# Side-chain swaps in a minibinder against glutathione peroxidase

The target was glutathione peroxidase from Gammaproteobacteria, possibly a single domain of it.

Target sequence: MKKYVWLGLLMAFSSMVHAKDCPAYFDYDLPKLHSNDTVNLCETAKDKVLLVVNTASHCGFTRQFGGLEKLHEQYEDKGLVVIGFASNDFDQEAKTEQEAARICKENFGVSFTMVAPSYVTGPRANPIFMEINKQSQAPDWNFNKYIIDADGHVLEHFPSAVEPDDASLVEAIESLVKKD

Starting minibinder, 93 residues: SKEKRRLLRLLRKRLRSSERYVKKAIKRGMSEKDLSQMMDNFLKNQLNHPPFGSPDMQKLLQEMYDLFKKEKPKTEKDWKKFFKKLFKEIDDQ

A model of the two together, with the target as the first chain:
């Protein structure tokens, strides 16, 4: 019974593992966008680098979906997981999950994981962004990007205008993923 | 103090990043309304989240927010003047 009391992840001693071998804030079944399926980062991000992005389907930056898909394709085999968190926090998401999913898939060919709409800032933020906002900066707009290591440390934040092919973002990814 | 100097360097870095972003957003045709809302969110985030919780940093950030609400920058020239004033407020610390 003492081993089943989750006291939260002690970031200073992340090598001290209890019931699950992952950061506590990764251990949520997140609903996928317009799907009955879920994603749990303890499973999909195990020993991997995360690129987490808050998104909206009707934002002026939606062309970045294509660039994010290229990062996914280029680095997936090298240990990068790209995951998008749809949100209406900045009033630019589609009104339905069906429309949001259609825009991502049909207009931009998105194949990386998309999470169904949730809050990404404020006291009602989803568990992933609650911790991102604590460790780093809360998103001020759509398409903020966060690099997170396998231990759940938010290593870098990139604002909306940093494109997926920006040298600073690509270099940060390459410094963390597998080398051939 | 040493901690205050560290926090001012971090804030300056974040403001430099925000300045570059504003310039890019204007070039990309972001509306004046959306750009204003983005800056409002950015400044509120610094006020409401770590690491700027100390009274000195809260006072500085509140003054920056009040300046933003007063200046209501719209044009690229307005934004350049606005950021110049923010950096001066850091320099005066």
């Amino acid at each position: 019974m003492k081993k089943y009391v989750w006291l939260g992840l002690l970031m200073a001693f992340s090598s001290m593992v209890h019931a699950k071998d992952c950061p506590a804030y990764f251990d949520y079944d997140l609903p996928k966008l317009h799907s009955n399926d879920t994603v749990n980062l303890c499973e999909t991000a195990k020993d991997k680098v995360l690129l987490v992005v808050n998104t909206a389907s009707h934002c002026g930056f939606t062309r970045q979906f294509g660039g994010l898909e290229k990062l996914h394709e280029q680095y997936e085999d090298k240990g990068l997981v790209v995951i998008g968190f749809a949100s209406n926090d900045f009033d630019q998401e589609a009104k339905t999950e069906q429309e949001a999913a259609r825009i991502c898939k049909e207009n931009f060919g998105v194949s990386f994981t998309m999470v169904a709409p949730s809050y990404v800032t404020g006291p009602r933020a989803n568990p992933i962004f609650m911790e991102i906002n604590k460790q780093s900066q809360a998103p001020d707009w759509n398409f903020n990007k966060y690099i997170i290591d396998a231990d759940g440390h938010v290593l870098e934040h990139f604002p909306s205008a940093v494109e997926p092919d920006d040298a600073s973002l690509v270099e940060a990814i390459e410094s963390l993923v597998k080398k051939d | 103090s040493k901690e205050k100097r560290r926090l001012l360097r971090l804030l300056r870095k974040r403001l430099r990043s925000s300045e570059r972003y504003v310039k890019k957003a204007i070039k990309r045709g972001m509306s004046e309304k959306d750009l204003s809302q983005m800056m409002d969110n950015f400044l509120k985030n610094q006020l409401n989240h770590p690491p700027f919780g100390s009274p000195d940093m809260q006072k500085l950030l509140q003054e920056m927010y009040d300046l933003f609400k007063k200046e209501k920058p719209k044009t690229e020239k307005d934004w350049k003047k606005f950021f110049k004033k923010l950096f001066k407020e850091i320099d005066d610390q």

Every structure here, like every gain, loss or tie, was computed rather than measured.

## Design 1: F to V at position 42

Binder F42, on helix 2, lay against target D140. As far as predicted binding went, the swap to V was severely detrimental, and the starting design remained the running best. The variant could not be placed reliably on the target. Valine is short and branches next to the backbone, so it may have fallen short of the target while also suiting the helix poorly.

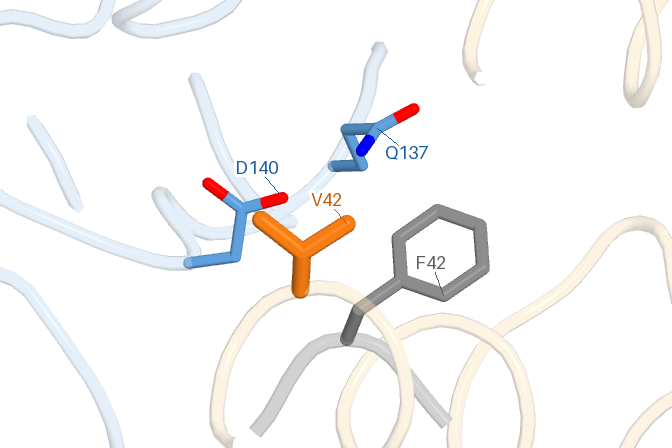
F to V at position 42, with the old side chain in gray, the new one in orange, and target Q137 and D140 in blue. Each close-up shows one of several predicted models, with close polar atoms joined by dashes; some don't hold up in repeat predictions, and the text doesn't count them.

## Design 2: Y to T at position 21

On helix 1, binder Y21 touched the target's loop residues F61, S160 and A161. By the model's reckoning, the T variant was a far stronger binder than the running best, and it took over that place. T21 kept only the contact with target A161. Since a smaller footprint did better, the tyrosine ring had probably crowded these loops and kept the helix from settling.

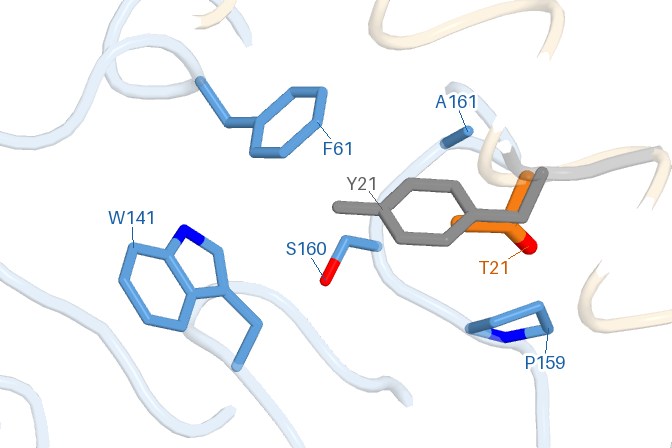
Y to T at position 21, with target F61, W141, P159, S160 and A161.

## Design 3: D to E at position 34, M to Y at position 38

Both binder residues sat on helix 2 against target W141. D34 also hydrogen-bonded to target Q92, and M38 touched target D140. Following the two swaps, the binder was predicted to bind much more weakly, and neither was kept. No dependable bound structure emerged. A longer acid might have misaligned the hydrogen bond, or a rigid ring might have crowded the tryptophan, but the effects could not be separated.

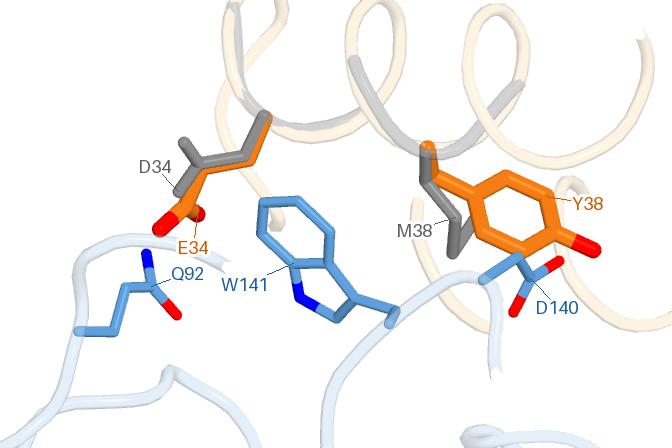
D to E at position 34 and M to Y at position 38, overlaid on the earlier pose beside target Q92, D140 and W141.

## Design 4: M to R at position 38

Binder M38, in contact with target D140 and W141, was next swapped alone. The computed verdict on R was a heavy loss, so methionine stayed. The model found no convincing placement, even with a target acid nearby for arginine to pair with. The position probably needed a nonpolar chain against the tryptophan, where burying a charge would be costly.

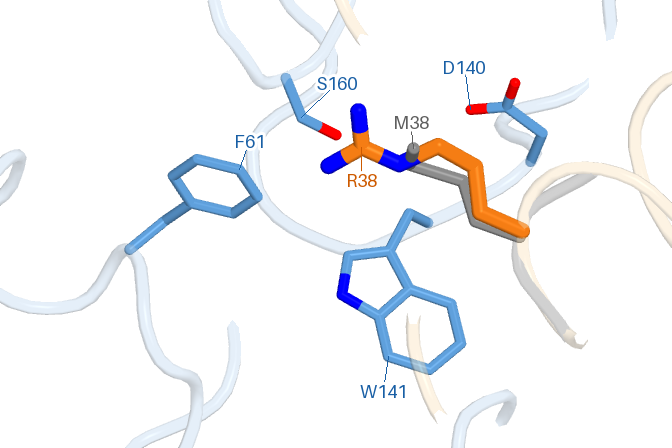
M to R at position 38, overlaid on the earlier pose with target F61, D140, W141 and S160.

## Design 5: R to E at position 14, D to S at position 34

Binder R14, on helix 1, rested against target Q137, while binder D34 met target Q92 and W141. The double variant was built from the running best. Toward the target, it was modelled as by far the weaker binder and was dropped. Its binding geometry remained uncertain. Either the charge reversal or a serine too short to keep the hydrogen bond could have been responsible.

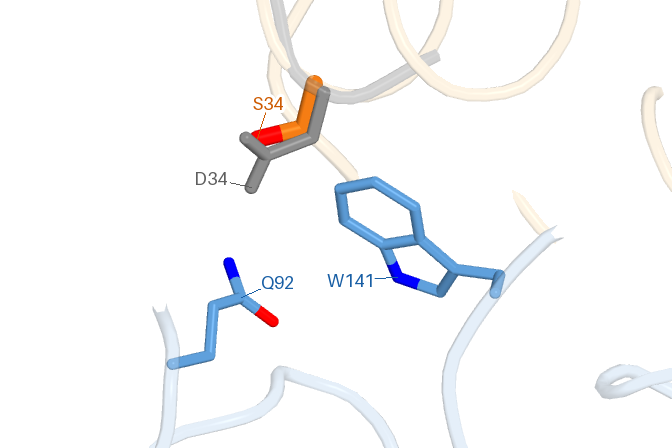
D to S at position 34, superimposed on the earlier pose near target Q92 and W141.

## Design 6: L to F at position 10, T to Y at position 21

On helix 1, binder L10 had no consistent target contact, and binder T21 touched target A161. The predicted affinity conferred by these swaps trailed that of the running best by a wide margin, and both were discarded. The complex was too uncertain to assign contacts. The result agreed with tyrosine being too bulky at position 21, although the new phenylalanine may have contributed.

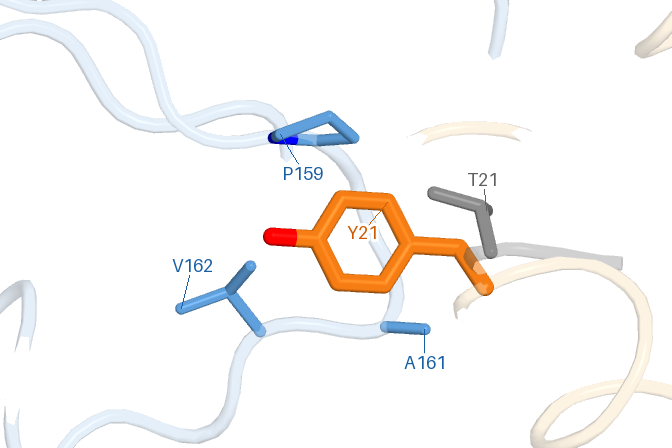
T to Y at position 21, beside target P159, A161 and V162.

## Design 7: R to Y at position 20, R to L at position 28

Both arginines belonged to binder helix 1. R20 made no lasting contact, whereas R28 touched target F61 and formed a salt bridge with target E163, close to the like charge of target R63. For predicted binding to the target, the pair was beneficial, and both swaps were carried forward.

Binder Y20 now lay against target A161, and L28 against target F61. The salt bridge at position 28 was gone, as was one between binder K24 and target D166. Added nonpolar contact and relief of repulsion plausibly outweighed those losses, though neither swap could be credited alone.

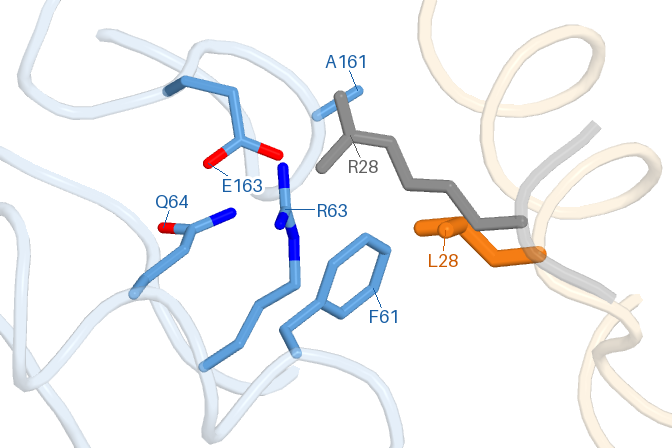
R to L at position 28, with target F61, R63, Q64, A161 and E163.

## Design 8: L to V at position 28, M to I at position 38

Binder L28 leaned on target F61, and binder M38 on target D140 and W141. The model rated this variant a weaker binder than the running best, which stood. V28 only grazed target G60 and F61, while I38 held target W141 but lost D140. Both replacements were still hydrophobic, which suggested that reach and shape mattered at one or both sites.

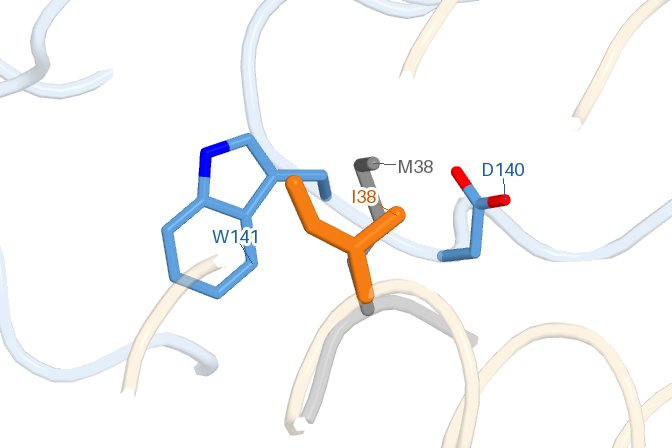
M to I at position 38, beside target D140 and W141.

## Design 9: S to D at position 17

Binder S17, on helix 1, just brushed target P159. Following the swap to D, the binder was expected to bind more strongly, and it became the running best. D17 made fuller contact with the same proline. No new salt bridge or hydrogen bond appeared, so the larger side chain may simply have closed a gap.

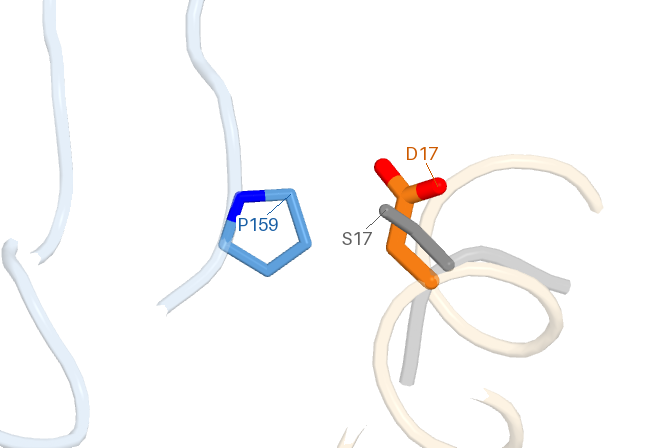
S to D at position 17, next to target P159.

## Design 10: T to M at position 21, M to W at position 30

Binder T21 touched target A161, and M30, in the loop after binder helix 1, touched target F61 and W141. Once the pair was scored, the predicted verdict was a large loss, and it was set aside. No trustworthy bound arrangement was found. Methionine may have crowded position 21 as tyrosine seemed to, though the bulky tryptophan in the loop was also a possible cause.

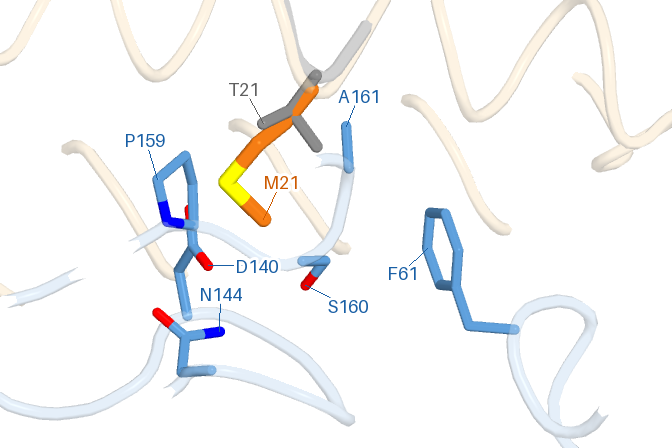
T to M at position 21, overlaid on the earlier pose among target F61, D140, N144, P159, S160 and A161.

## Design 11: F to R at position 42

Binder F42 still rested on target D140 when the R variant was built from the running best. Toward the target, it was predicted to be much the weaker binder and was not kept. R42 stayed against target D140 and formed a salt bridge with it, but binder D17 lost its contact with target P159. The ion pair apparently could not repay the cost of stripping water from the charges and disturbing nearby packing.

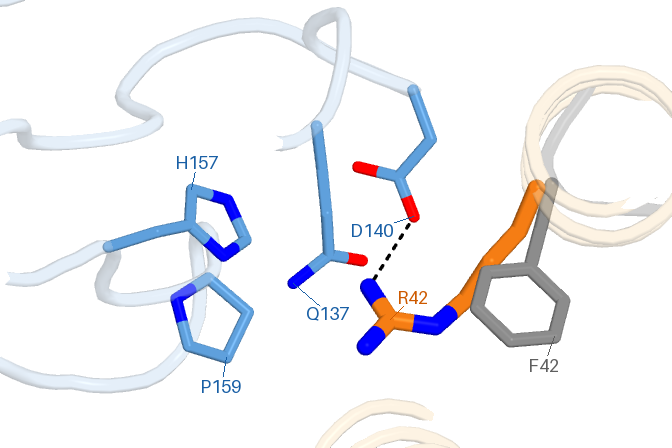
F to R at position 42, with target Q137, D140, H157 and P159.

## Design 12: M to N at position 38, H to N at position 49

In the running best, binder M38 lay on target W141, and binder loop residue H49 skimmed target S136. The computed affinity with both asparagines trailed that of the running best, so neither was retained.

N38 touched target W141 and hydrogen-bonded to the backbone of target D140, while N49 had no stable contact. Elsewhere, binder T21 moved from target A161 to W141, binder A25 gained contact with that tryptophan, and binder Q37 lost it. Binder K24 gained a salt bridge with target E163. The binder seemed to have shifted, with new polar contacts failing to make up for the original fit.

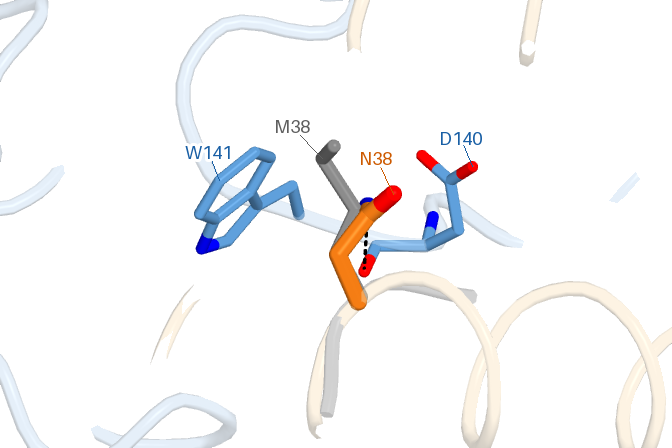
M to N at position 38, near target D140 and W141.

## Design 13: F to L at position 42, P to I at position 51

Binder F42 contacted target D140, while binder P51 sat in a loop with no regular target partner. As far as modelled binding went, the swaps were beneficial, and both entered the running best.

L42 kept the contact with target D140, and I51 still had no partner, but binder H49 gained hydrogen bonds to the backbone of target N133 and K134. Removing proline may have let the loop adjust. Leucine, which is uncharged and both longer and more helix-friendly than valine, may also have fitted well. Their separate shares were unknown.

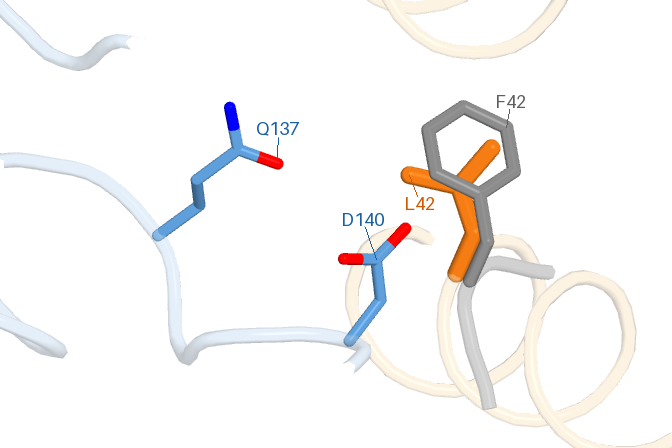
F to L at position 42, beside target Q137 and D140.

## Design 14: R to G at position 14, D to H at position 34

Binder R14 now hydrogen-bonded to the backbone of target S136 and touched target Q137. Binder D34 still engaged target Q92 and W141. After these swaps, predicted binding was far weaker, and the running best was unchanged. The model could not settle on a complex. Glycine removed a contacting side chain and may have loosened helix 1, while histidine may have been a poor substitute for the compact acid.

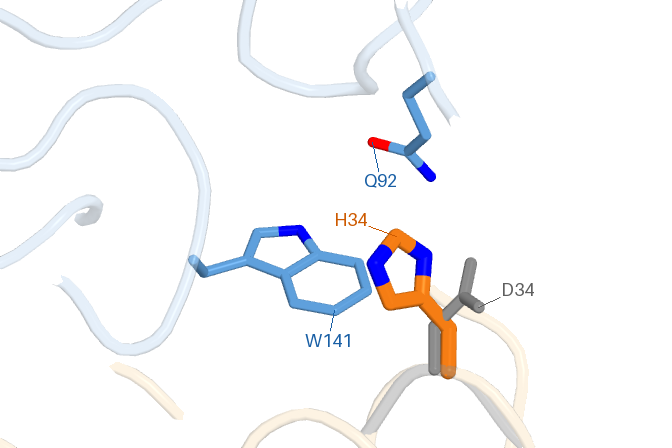
D to H at position 34, superimposed on the earlier pose with target Q92 and W141.

## Design 15: M to I at position 30

From its loop, binder M30 spanned target F61 and W141. The computed verdict on I was about neutral, and methionine was retained. I30 lay against target G60 and F61 instead, and binder M38 lost contact with target D140. The loop appeared to tolerate a hydrophobic residue of similar size, trading one contact for another.

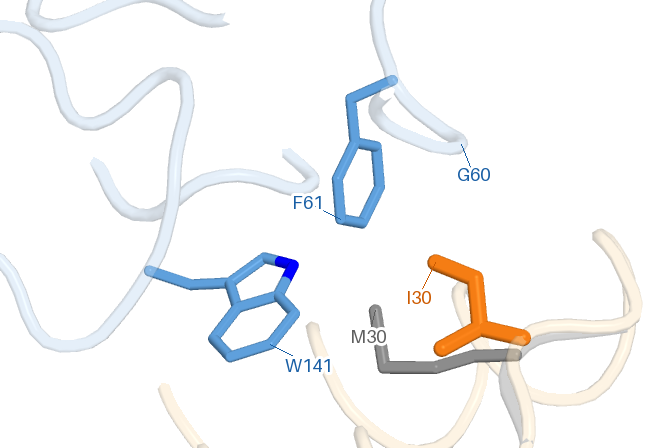
M to I at position 30, with target G60, F61 and W141.

## Design 16: L to R at position 42, N to R at position 45

On helix 2, binder L42 touched target D140, and binder N45 hydrogen-bonded to the backbone of target A138. Built from the running best, the double-arginine variant was computed to be a far weaker binder and went no further. It had no credible docked position. Arginine at 42 had already done badly alone and might have sufficed, so the cost of replacing N45 remained unclear.

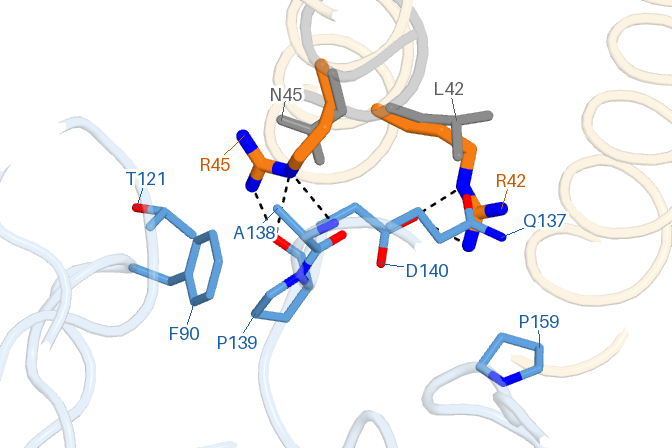
L to R at position 42 and N to R at position 45, among target F90, T121, Q137, A138, P139, D140 and P159.

## Design 17: K to E at position 13, N to H at position 41

Binder K13, on helix 1, made glancing contact with target H157. Binder N41, on helix 2, lay against target D140 and hydrogen-bonded to its backbone. The affinity expected from these swaps fell below that of the running best, and they were left out. E13 made no persistent contact, while H41 touched target F90, D140 and W141 without the hydrogen bond. That bond may have been worth more than the broader contact, although the charge reversal could also have hurt.

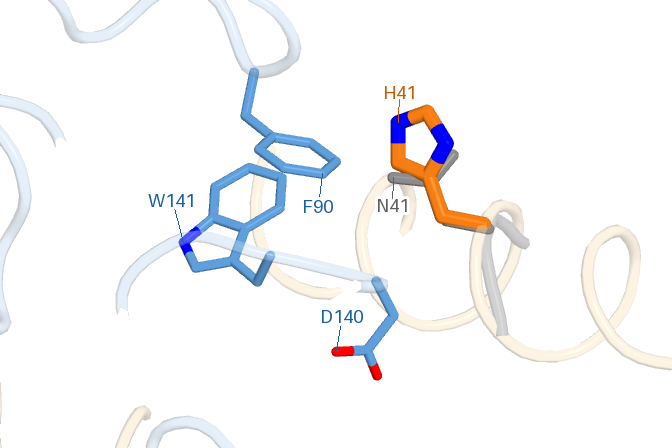
N to H at position 41, near target F90, D140 and W141.

## The final sequence and what the target wanted

Design 13 was the best overall, with a confidently modelled interface and predicted binding far above that of the start. It differed from the start by carrying D17, Y20, T21, L28, L42 and I51.

Final sequence: SKEKRRLLRLLRKRLRDSEYTVKKAIKLGMSEKDLSQMMDNLLKNQLNHPIFGSPDMQKLLQEMYDLFKKEKPKTEKDWKKFFKKLFKEIDDQ

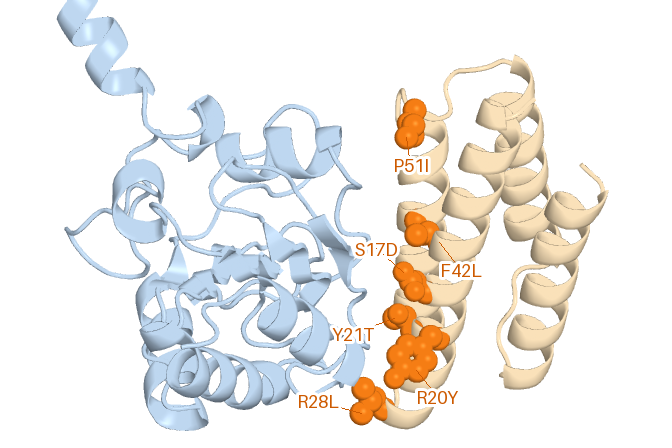
The whole final complex, with the target in pale blue, the binder in pale orange, and side chains that differ from the start as orange spheres.

Along binder helix 2, the predictions favored nonpolar side chains with enough reach: methionine at 38 against target D140 and W141, and leucine or phenylalanine at 42 against target D140. Polar binder residues supplied hydrogen bonds around them: D34 to target Q92, N41 and N45 to the backbone of target D140 and A138, and Q46 to target Q137. Binder R14 and H49 added backbone bonds around target S136. The case for these polar residues rested on modelled contacts and, where they were changed, on paired swaps.

Along binder helix 1, the predictions favored a small threonine at 21 against target A161 and an aspartate at 17 against target P159, each supported by a single swap. Tyrosine at 20 and leucine at 28 were favored together, covering target A161 and F61. In the binder's loops, position 30 accepted methionine or isoleucine, and isoleucine at 51 was favored alongside leucine at 42.

The predictions argued against bulk at binder position 21, arginine at 38 or 42, and valine at 42. Less directly, they disfavored shorter branched residues at 28 and 38 and the replacement of binder R14, D34 or N41. On this largely loop-built surface, they generally preferred a well-fitted side chain to an extra salt bridge.